# A minibinder for a COQ10 START domain protein, substitution by substitution

A tryptophan projects from a helix in the middle of this site, with a β-strand to one side and a leucine-rich helical patch to the other. The target is the coenzyme Q-binding protein COQ10 START domain-containing protein, and the binder is a 72-residue miniprotein. Every structure and outcome here is a computed prediction, with no measurement behind it.

Target sequence: MRPVEYRFSTIWRIDAPVQDVWAAIQDSARWPEWWHNVERVDQLDAGSDQGVGAVQRYTWKGWLPYRLVFDMRVTRVEPLVALEGEATGDVEGAGRWSFSTGGHNLTVVRYDWCVRTNRTWMNALAPLLRPVFQWNHDAVMREGGAALARRLACASS

Starting binder: NPPFEFESNNPDFESPAYQYKPAVLVAAFKAVVAKAEKRKEETDLSPEEHEAIFIRDLGEAMIAAREYLASQ

Predicted starting complex, target first:
Amino acid sequence: MRPVEYRFSTIWRIDAPVQDVWAAIQDSARWPEWWHNVERVDQLDAGSDQGVGAVQRYTWKGWLPYRLVFDMRVTRVEPLVALEGEATGDVEGAGRWSFSTGGHNLTVVRYDWCVRTNRTWMNALAPLLRPVFQWNHDAVMREGGAALARRLACASS
Amino acid sequence: NPPFEFESNNPDFESPAYQYKPAVLVAAFKAVVAKAEKRKEETDLSPEEHEAIFIRDLGEAMIAAREYLASQ
């Protein structure tokens, strides 16, 4: 059976400097403080001086009644521009954060998520559930971006 | 300007029914999970038997929910 692959892309436009947005995204250990869908982040490996090779274990709980647990290995760190990682666990694939500015105090963040699932029921039902999974991913990302924007607006006052 | 804007590559993102249609499917999903949790409390079925029933029940619920939505 051919593996079912998901390719999700989202964009955040946040009224904040790129340095602040970058720092918040890079500091994933603190995501559970503001991104409620991120239940837990465990640092498994610190990696190199610039963070490449670092491994964090994420526990995500979206709006659907299940958890996804997977490890992200950081494969690329380009400060203020890009963060990339490879996922293993409940999902396998890659994620990429891309950062750019739309002006003095406007950051554009693109997240690309290309994975397949390792959960039997997800693969068995993928033709029926694909739109529900994409909606769930969108909802998690929309909530995360909105929460980050609020957090950074409060910090800048 | 708003402090935050969001976009997605979801082909349904711009659809007027975007929030309504997923909510019906999500509710059906949650009902099947609740049924599975009750079954685990009330039976001695193996993990494999529980999973097979869950896959069947979820598949049937999703088909029914989609047929309901198509009839609207």

The binder pairs its strand with the target's and lays two helices over the target surface around that tryptophan, Trp135, and nearby Trp121. Each round makes substitutions in the parent sequence, the best binder so far, and is judged against it.

## Round 1: p.Glu7Thr

Glu7, in the binder's strand, hydrogen-bonds backbone to backbone with target Ile11. As a result of p.Glu7Thr, predicted affinity is neither gained nor lost, and the parent sequence stays. Threonine keeps the bond, as expected for a contact that needs no particular side chain.

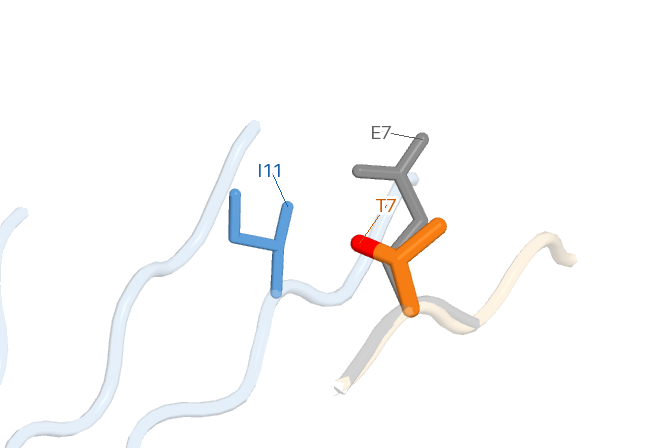
Close-up of p.Glu7Thr with target Ile11, showing the old side chain in gray, the new one in orange and the target in blue. Only one of the repeated predictions is pictured each time, with dashes for its possible hydrogen bonds; the description keeps to bonds found in a majority of the models.

## Round 2: p.Phe4Gln and p.Glu7Leu

Binder Phe4 nestles against target Trp12, Ile14, Arg142, Gly145, Ala146 and Ala149, while Glu7 pairs with Ile11. In silico, this variant's affinity declines sharply, and it is discarded. The model cannot place the binder reliably, so there are no new contacts to read. Putting polar glutamine into a largely hydrophobic site is the likelier cause, although neither substitution is tested alone.

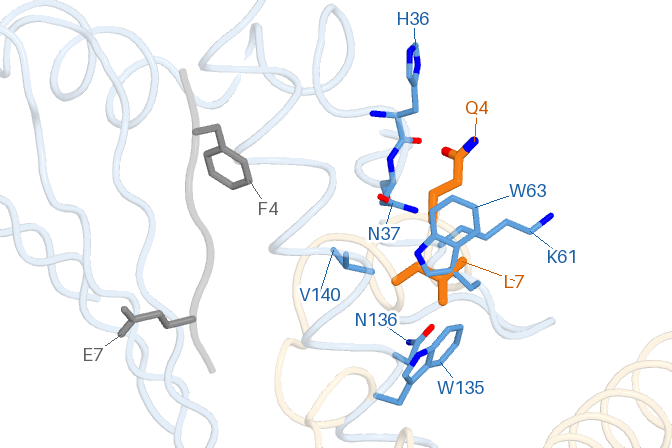
The p.Phe4Gln, p.Glu7Leu variant laid onto the earlier pose, with target residues including Trp63, Trp135 and Val140.

## Round 3: p.His50Leu

His50, in the binder's second helix, makes no lasting contact with the target. The p.His50Leu variant is predicted to bind better and becomes the parent sequence. Leucine does not engage the target either. Elsewhere, binder Asn10 gains contacts with target Phe8, Gln134 and Asp138, while binder Tyr18 loses its own. Leucine favors helices and may steady the fold, but the contacts offer no direct explanation.

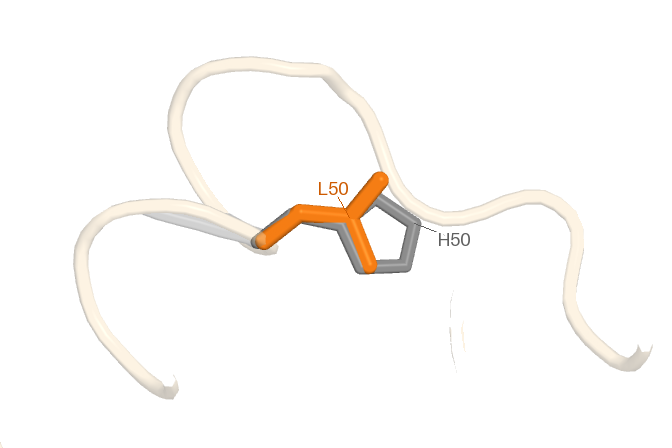
Close-up of p.His50Leu, with no target residue near enough to draw.

## Round 4: p.Asn9Asp and p.Asp57Glu

Asn9, in the loop after the binder's strand, bonds to the backbone of target Arg7 and Ser9 and rests on Phe8 and Ser9. Binder Asp57 has no regular partner. Together, these substitutions are predicted to be detrimental to binding, and neither is kept.

Asp9 retains its backbone pairing and forms a salt bridge with target Arg110, but sheds its other contacts, and binder Asn10 loses its bonds to target Gln134 and Asp138. Glu57 finds no partner. The loop rearrangement may contribute, though the two effects cannot be separated.

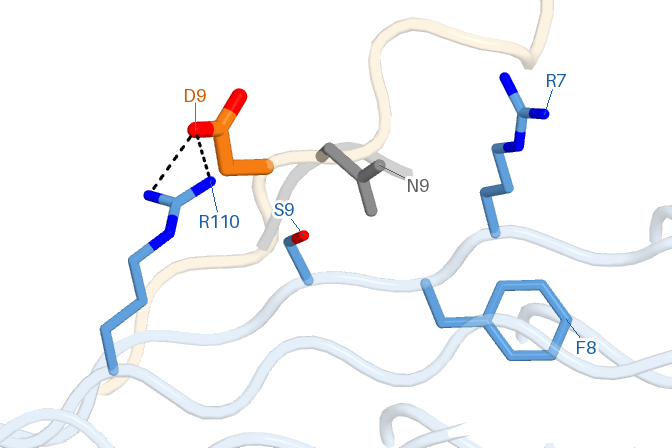
Close-up of p.Asn9Asp with target Arg7, Phe8, Ser9 and Arg110.

## Round 5: p.Glu37Asp

Glu37 lies in the binder's first helix, clear of the target. For predicted binding, p.Glu37Asp is inconsequential, so the parent sequence stands. Aspartate keeps the charge and likewise stays off the interface, which probably explains the indifference.

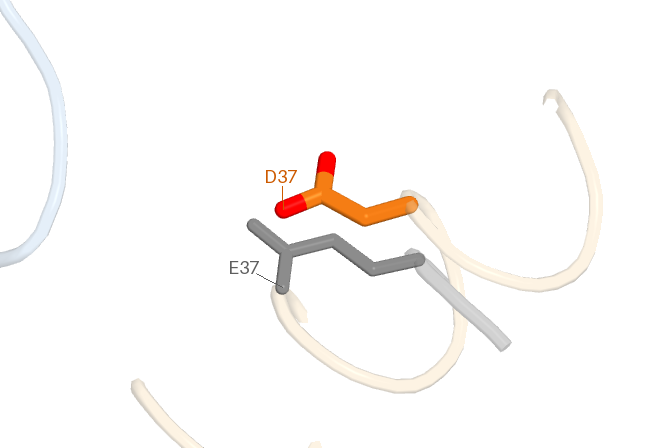
Close-up of p.Glu37Asp, with no target residue close enough to show.

## Round 6: p.Glu7Asp and p.Asn10Asp

Binder Glu7 pairs with target Ile11. Binder Asn10 touches target Phe8 and hydrogen-bonds to Asp138 and the Gln134 backbone. With these two substitutions, predicted affinity is lost relative to the parent sequence, which is retained.

Asp7 preserves the pairing, but Asp10 gives up both hydrogen bonds and brings a negative charge close to target Asp138. Repulsion is a plausible cause, although aspartate is also a poor strand former, so position 7 may share the cost.

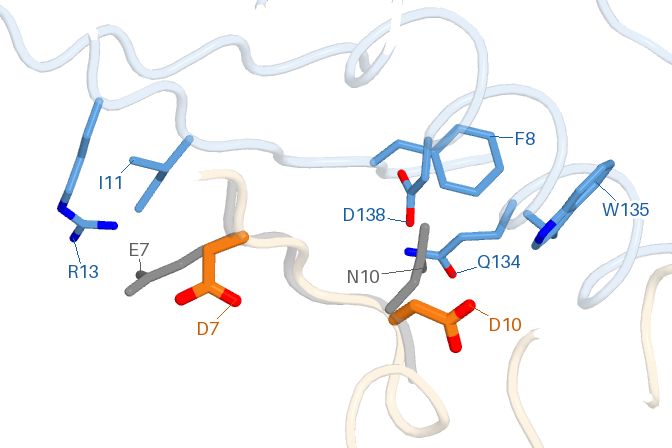
Close-up of p.Asn10Asp and p.Glu7Asp with target residues including Ile11, Gln134 and Asp138.

## Round 7: p.Pro22Met and p.Ala52Glu

Pro22, in the binder's first helix, leans on target Trp135, while Ala52 in the second helix has no consistent contact. In silico, affinity improves greatly, and both substitutions enter the parent sequence.

Met22 reaches target Pro131 as well as Trp135, and binder Phe13 gains contacts with target Asp138 and Ala139. Glu52 stays off the interface. A flexible hydrophobic side chain plausibly covers those two rings better, and removing proline may regularize the helix, but the gain belongs to the pair.

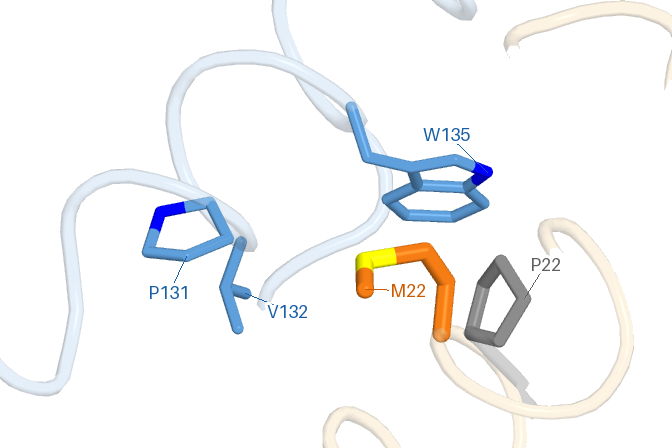
Close-up of p.Pro22Met with target Pro131, Val132 and Trp135.

## Round 8: p.Phe6Val and p.Glu51Leu

Phe6, on the binder's strand, contacts target Thr10, Trp12, Asp138, Met141 and Arg142. Binder Glu51 rests on target Thr120. The variant is predicted to bind about equally well and is not adopted. The smaller Val6 keeps only Trp12 and Arg142, whereas Leu51 adds target Trp121. A loss and a gain may cancel, or both may be minor.

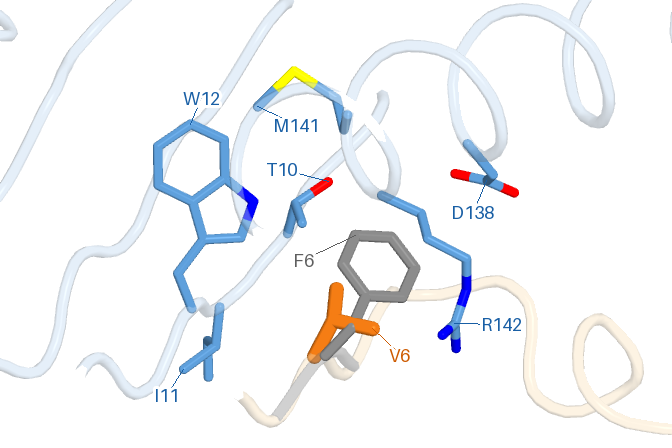
Close-up of p.Phe6Val with target residues including Thr10, Trp12, Met141 and Arg142.

## Round 9: p.Asn9Asp and p.Met62Ile

Binder Asn9 holds target residues 7 to 9, and Met62, in the second helix, lies against target Leu128 and Leu129. Applied to this binder, the pair is predicted to be neutral, leaving the parent sequence unchanged.

Ile62 touches only Leu129. Asp9 keeps target Ser9 and bonds to Gln134, though it lies near the like-charged Asp138. Aspartate is thus tolerable in this setting, which cautions against blaming it alone for round 4.

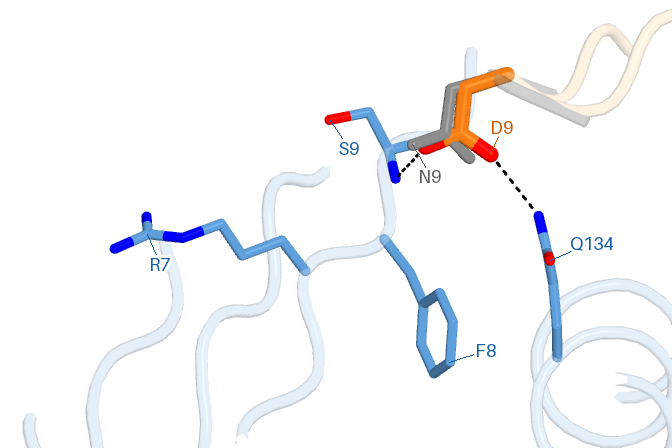
Close-up of p.Asn9Asp with target Arg7, Phe8, Ser9 and Gln134.

## Round 10: p.Ser8Thr and p.Asn10Thr

Binder Ser8 hydrogen-bonds to target Asp138, and Asn10 now touches only target Gln134. For modelled binding, the two threonines make no appreciable difference and are not kept. Both bond to Asp138, and Thr10 also bonds to Gln134. Small, uncharged hydrogen-bond donors seem to suit this spot, though extra bonds bring no evident reward.

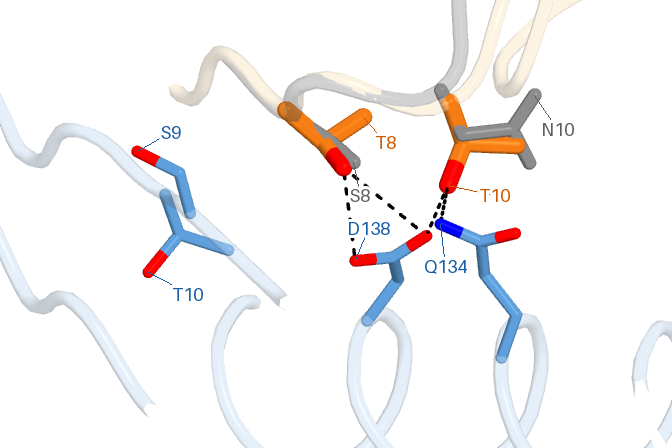
Close-up of p.Ser8Thr and p.Asn10Thr with target Ser9, Thr10, Gln134 and Asp138.

## Round 11: p.Pro3Lys and p.Glu7Leu

Binder Pro3 makes a backbone bond with target Asp15. Glu7 pairs with Ile11 and, in this parent sequence, forms a salt bridge with target Arg13. Predicted affinity neither rises nor falls with these substitutions, so neither goes forward.

Both backbone bonds survive, and the lost salt bridge appears dispensable. That Leu7 is tolerated here strengthens the suspicion that p.Phe4Gln drives the result of round 2.

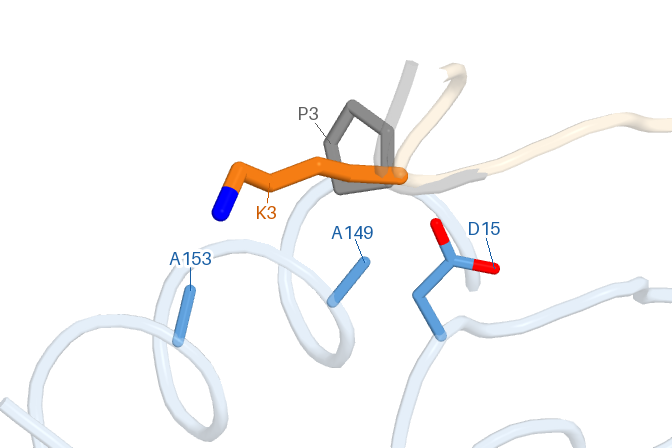
Close-up of p.Pro3Lys with target Asp15, Ala149 and Ala153.

## Round 12: p.Val33Ile

Val33, in the binder's first helix, sits against target Pro65. In silico, the p.Val33Ile variant's affinity declines, and valine stays. Isoleucine touches the same proline, so the contacts do not explain the loss. The extra carbon may crowd a snug fit, either against the target or within the binder.

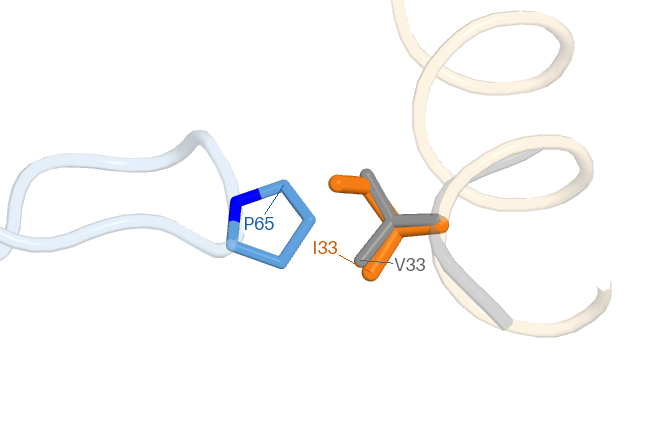
Close-up of p.Val33Ile with target Pro65.

## Round 13: p.Glu14Asp and p.Lys30Ile

Glu14, in a binder loop, only grazes target Arg142, and binder Lys30 lies along target Pro65. This variant is expected to bind about as well as the parent sequence, which remains in place. Asp14 forms a salt bridge with Arg142, and Ile30 keeps the proline contact. The new ion pair may gain little because it competes with water.

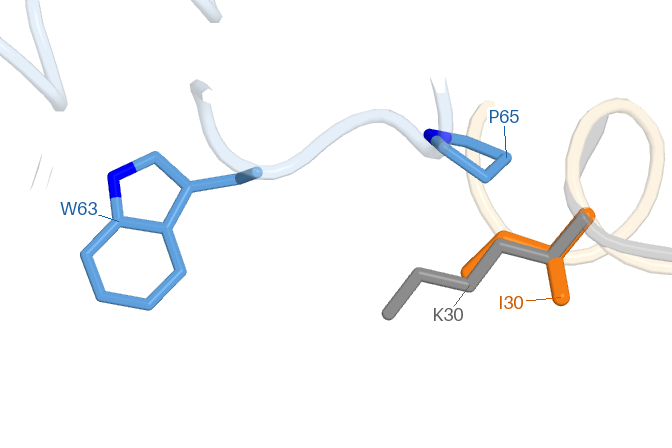
Close-up of p.Lys30Ile with target Trp63 and Pro65.

## Round 14: p.Asn10Tyr

Binder Asn10 rests on target Gln134. Applied to this binder, p.Asn10Tyr is predicted to be detrimental, and it is dropped. Tyrosine keeps that contact but makes neither of the hydrogen bonds seen with threonine. Binder Pro3 loses its bond to target Asp15, but that also happens without penalty in round 10. More likely, a bulky ring sits awkwardly in this polar loop.

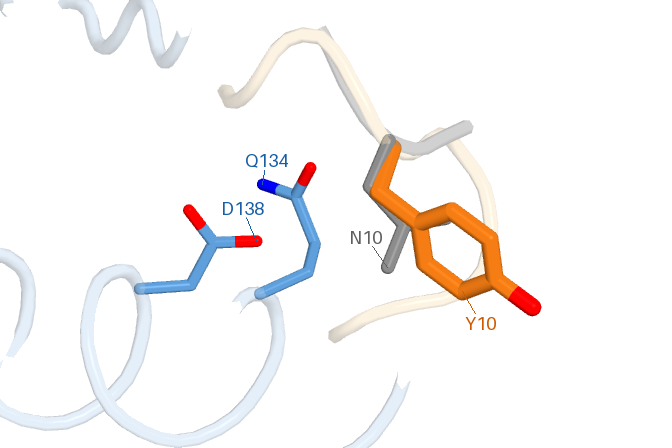
Close-up of p.Asn10Tyr with target Gln134 and Asp138.

## Round 15: p.Phe4Met and p.Glu5Asp

Binder Phe4 contacts target Trp12, Ile14, Gly145, Ala146 and Ala149, and Glu5 pairs with the backbone of target Arg13. For predicted binding, these substitutions are inconsequential, and the parent sequence holds.

Asp5 maintains the pairing, and Met4 keeps every partner except Trp12. Set beside the glutamine variant, this suggests that position 4 needs hydrophobic bulk more than an aromatic ring.

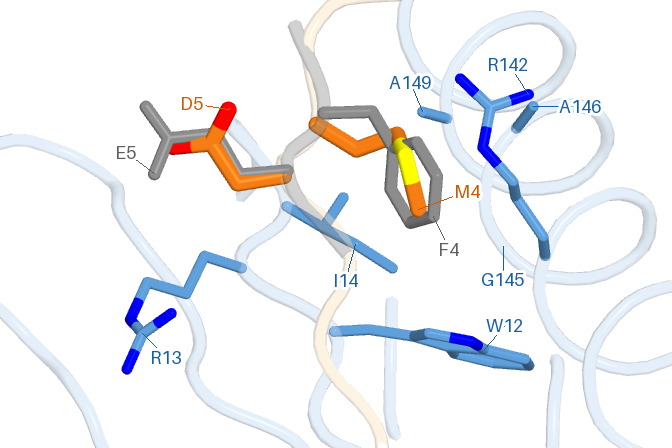
Close-up of p.Phe4Met and p.Glu5Asp with target residues including Trp12, Arg13, Ile14 and Ala149.

## Round 16: p.Pro2Leu and p.Arg66Lys

Binder Pro2 brushes target Asp15. Arg66, in the second helix, lies against target Leu128 and bonds to its backbone. As a result of these substitutions, computed affinity is essentially unchanged, and they are set aside. Leu2 has no lasting contact, and Lys66 keeps the packing without the bond, which seems to contribute little.

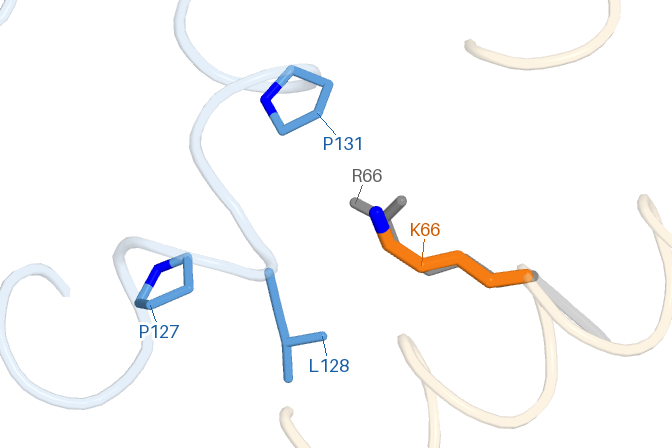
Close-up of p.Arg66Lys with target Pro127, Leu128 and Pro131.

## The resulting design and what the target wants

The best design comes from round 7 and carries p.Pro22Met, p.His50Leu and p.Ala52Glu. It is predicted to bind far better than the starting binder, with a confidently modelled interface.

Final binder: NPPFEFESNNPDFESPAYQYKMAVLVAAFKAVVAKAEKRKEETDLSPEELEEIFIRDLGEAMIAAREYLASQ

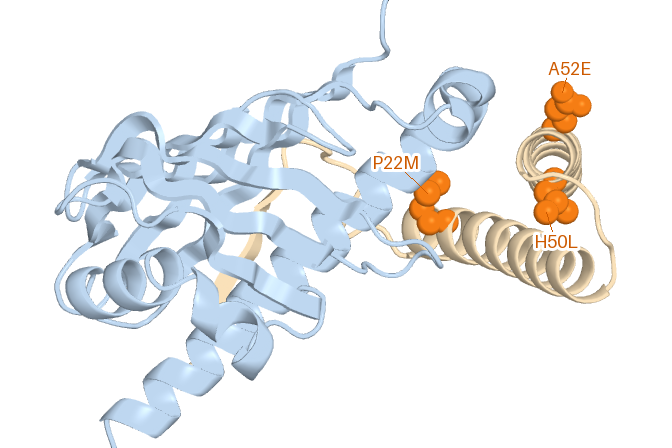
The whole final complex, with the target in pale blue, the binder in pale orange and side chains that differ from the start as orange spheres.

The predictions favor a binder that pairs its backbone with target Ser9, Ile11, Arg13 and Asp15, with some freedom in the side chains at binder positions 3, 5 and 7. Position 4 suits a large hydrophobe, phenylalanine or methionine. Phe6 packs beside it, though valine is tolerated in combination with Leu51. Positions 8 and 10 suit small, uncharged polar residues near target Gln134 and Asp138.

The helices supply a broad hydrophobic face. Binder Met22 and Val26, helped by Phe13, Tyr18 and Gln19, surround target Trp135. Binder Phe29 and Val33 meet target Pro65, while binder Phe54, Ile55, Leu58 and Met62 cover the patch from target Trp121 to Leu129. Many of these positions are untested. Away from the interface, the models favor Leu50, and Glu52 is supported only together with Met22.

The predictions argue against tyrosine at binder position 10 and isoleucine at 33 and, from paired substitutions only, against glutamine at 4 and aspartate at 10. They give little reason to chase extra salt bridges or hydrogen bonds at the expense of backbone pairing and a close hydrophobic fit.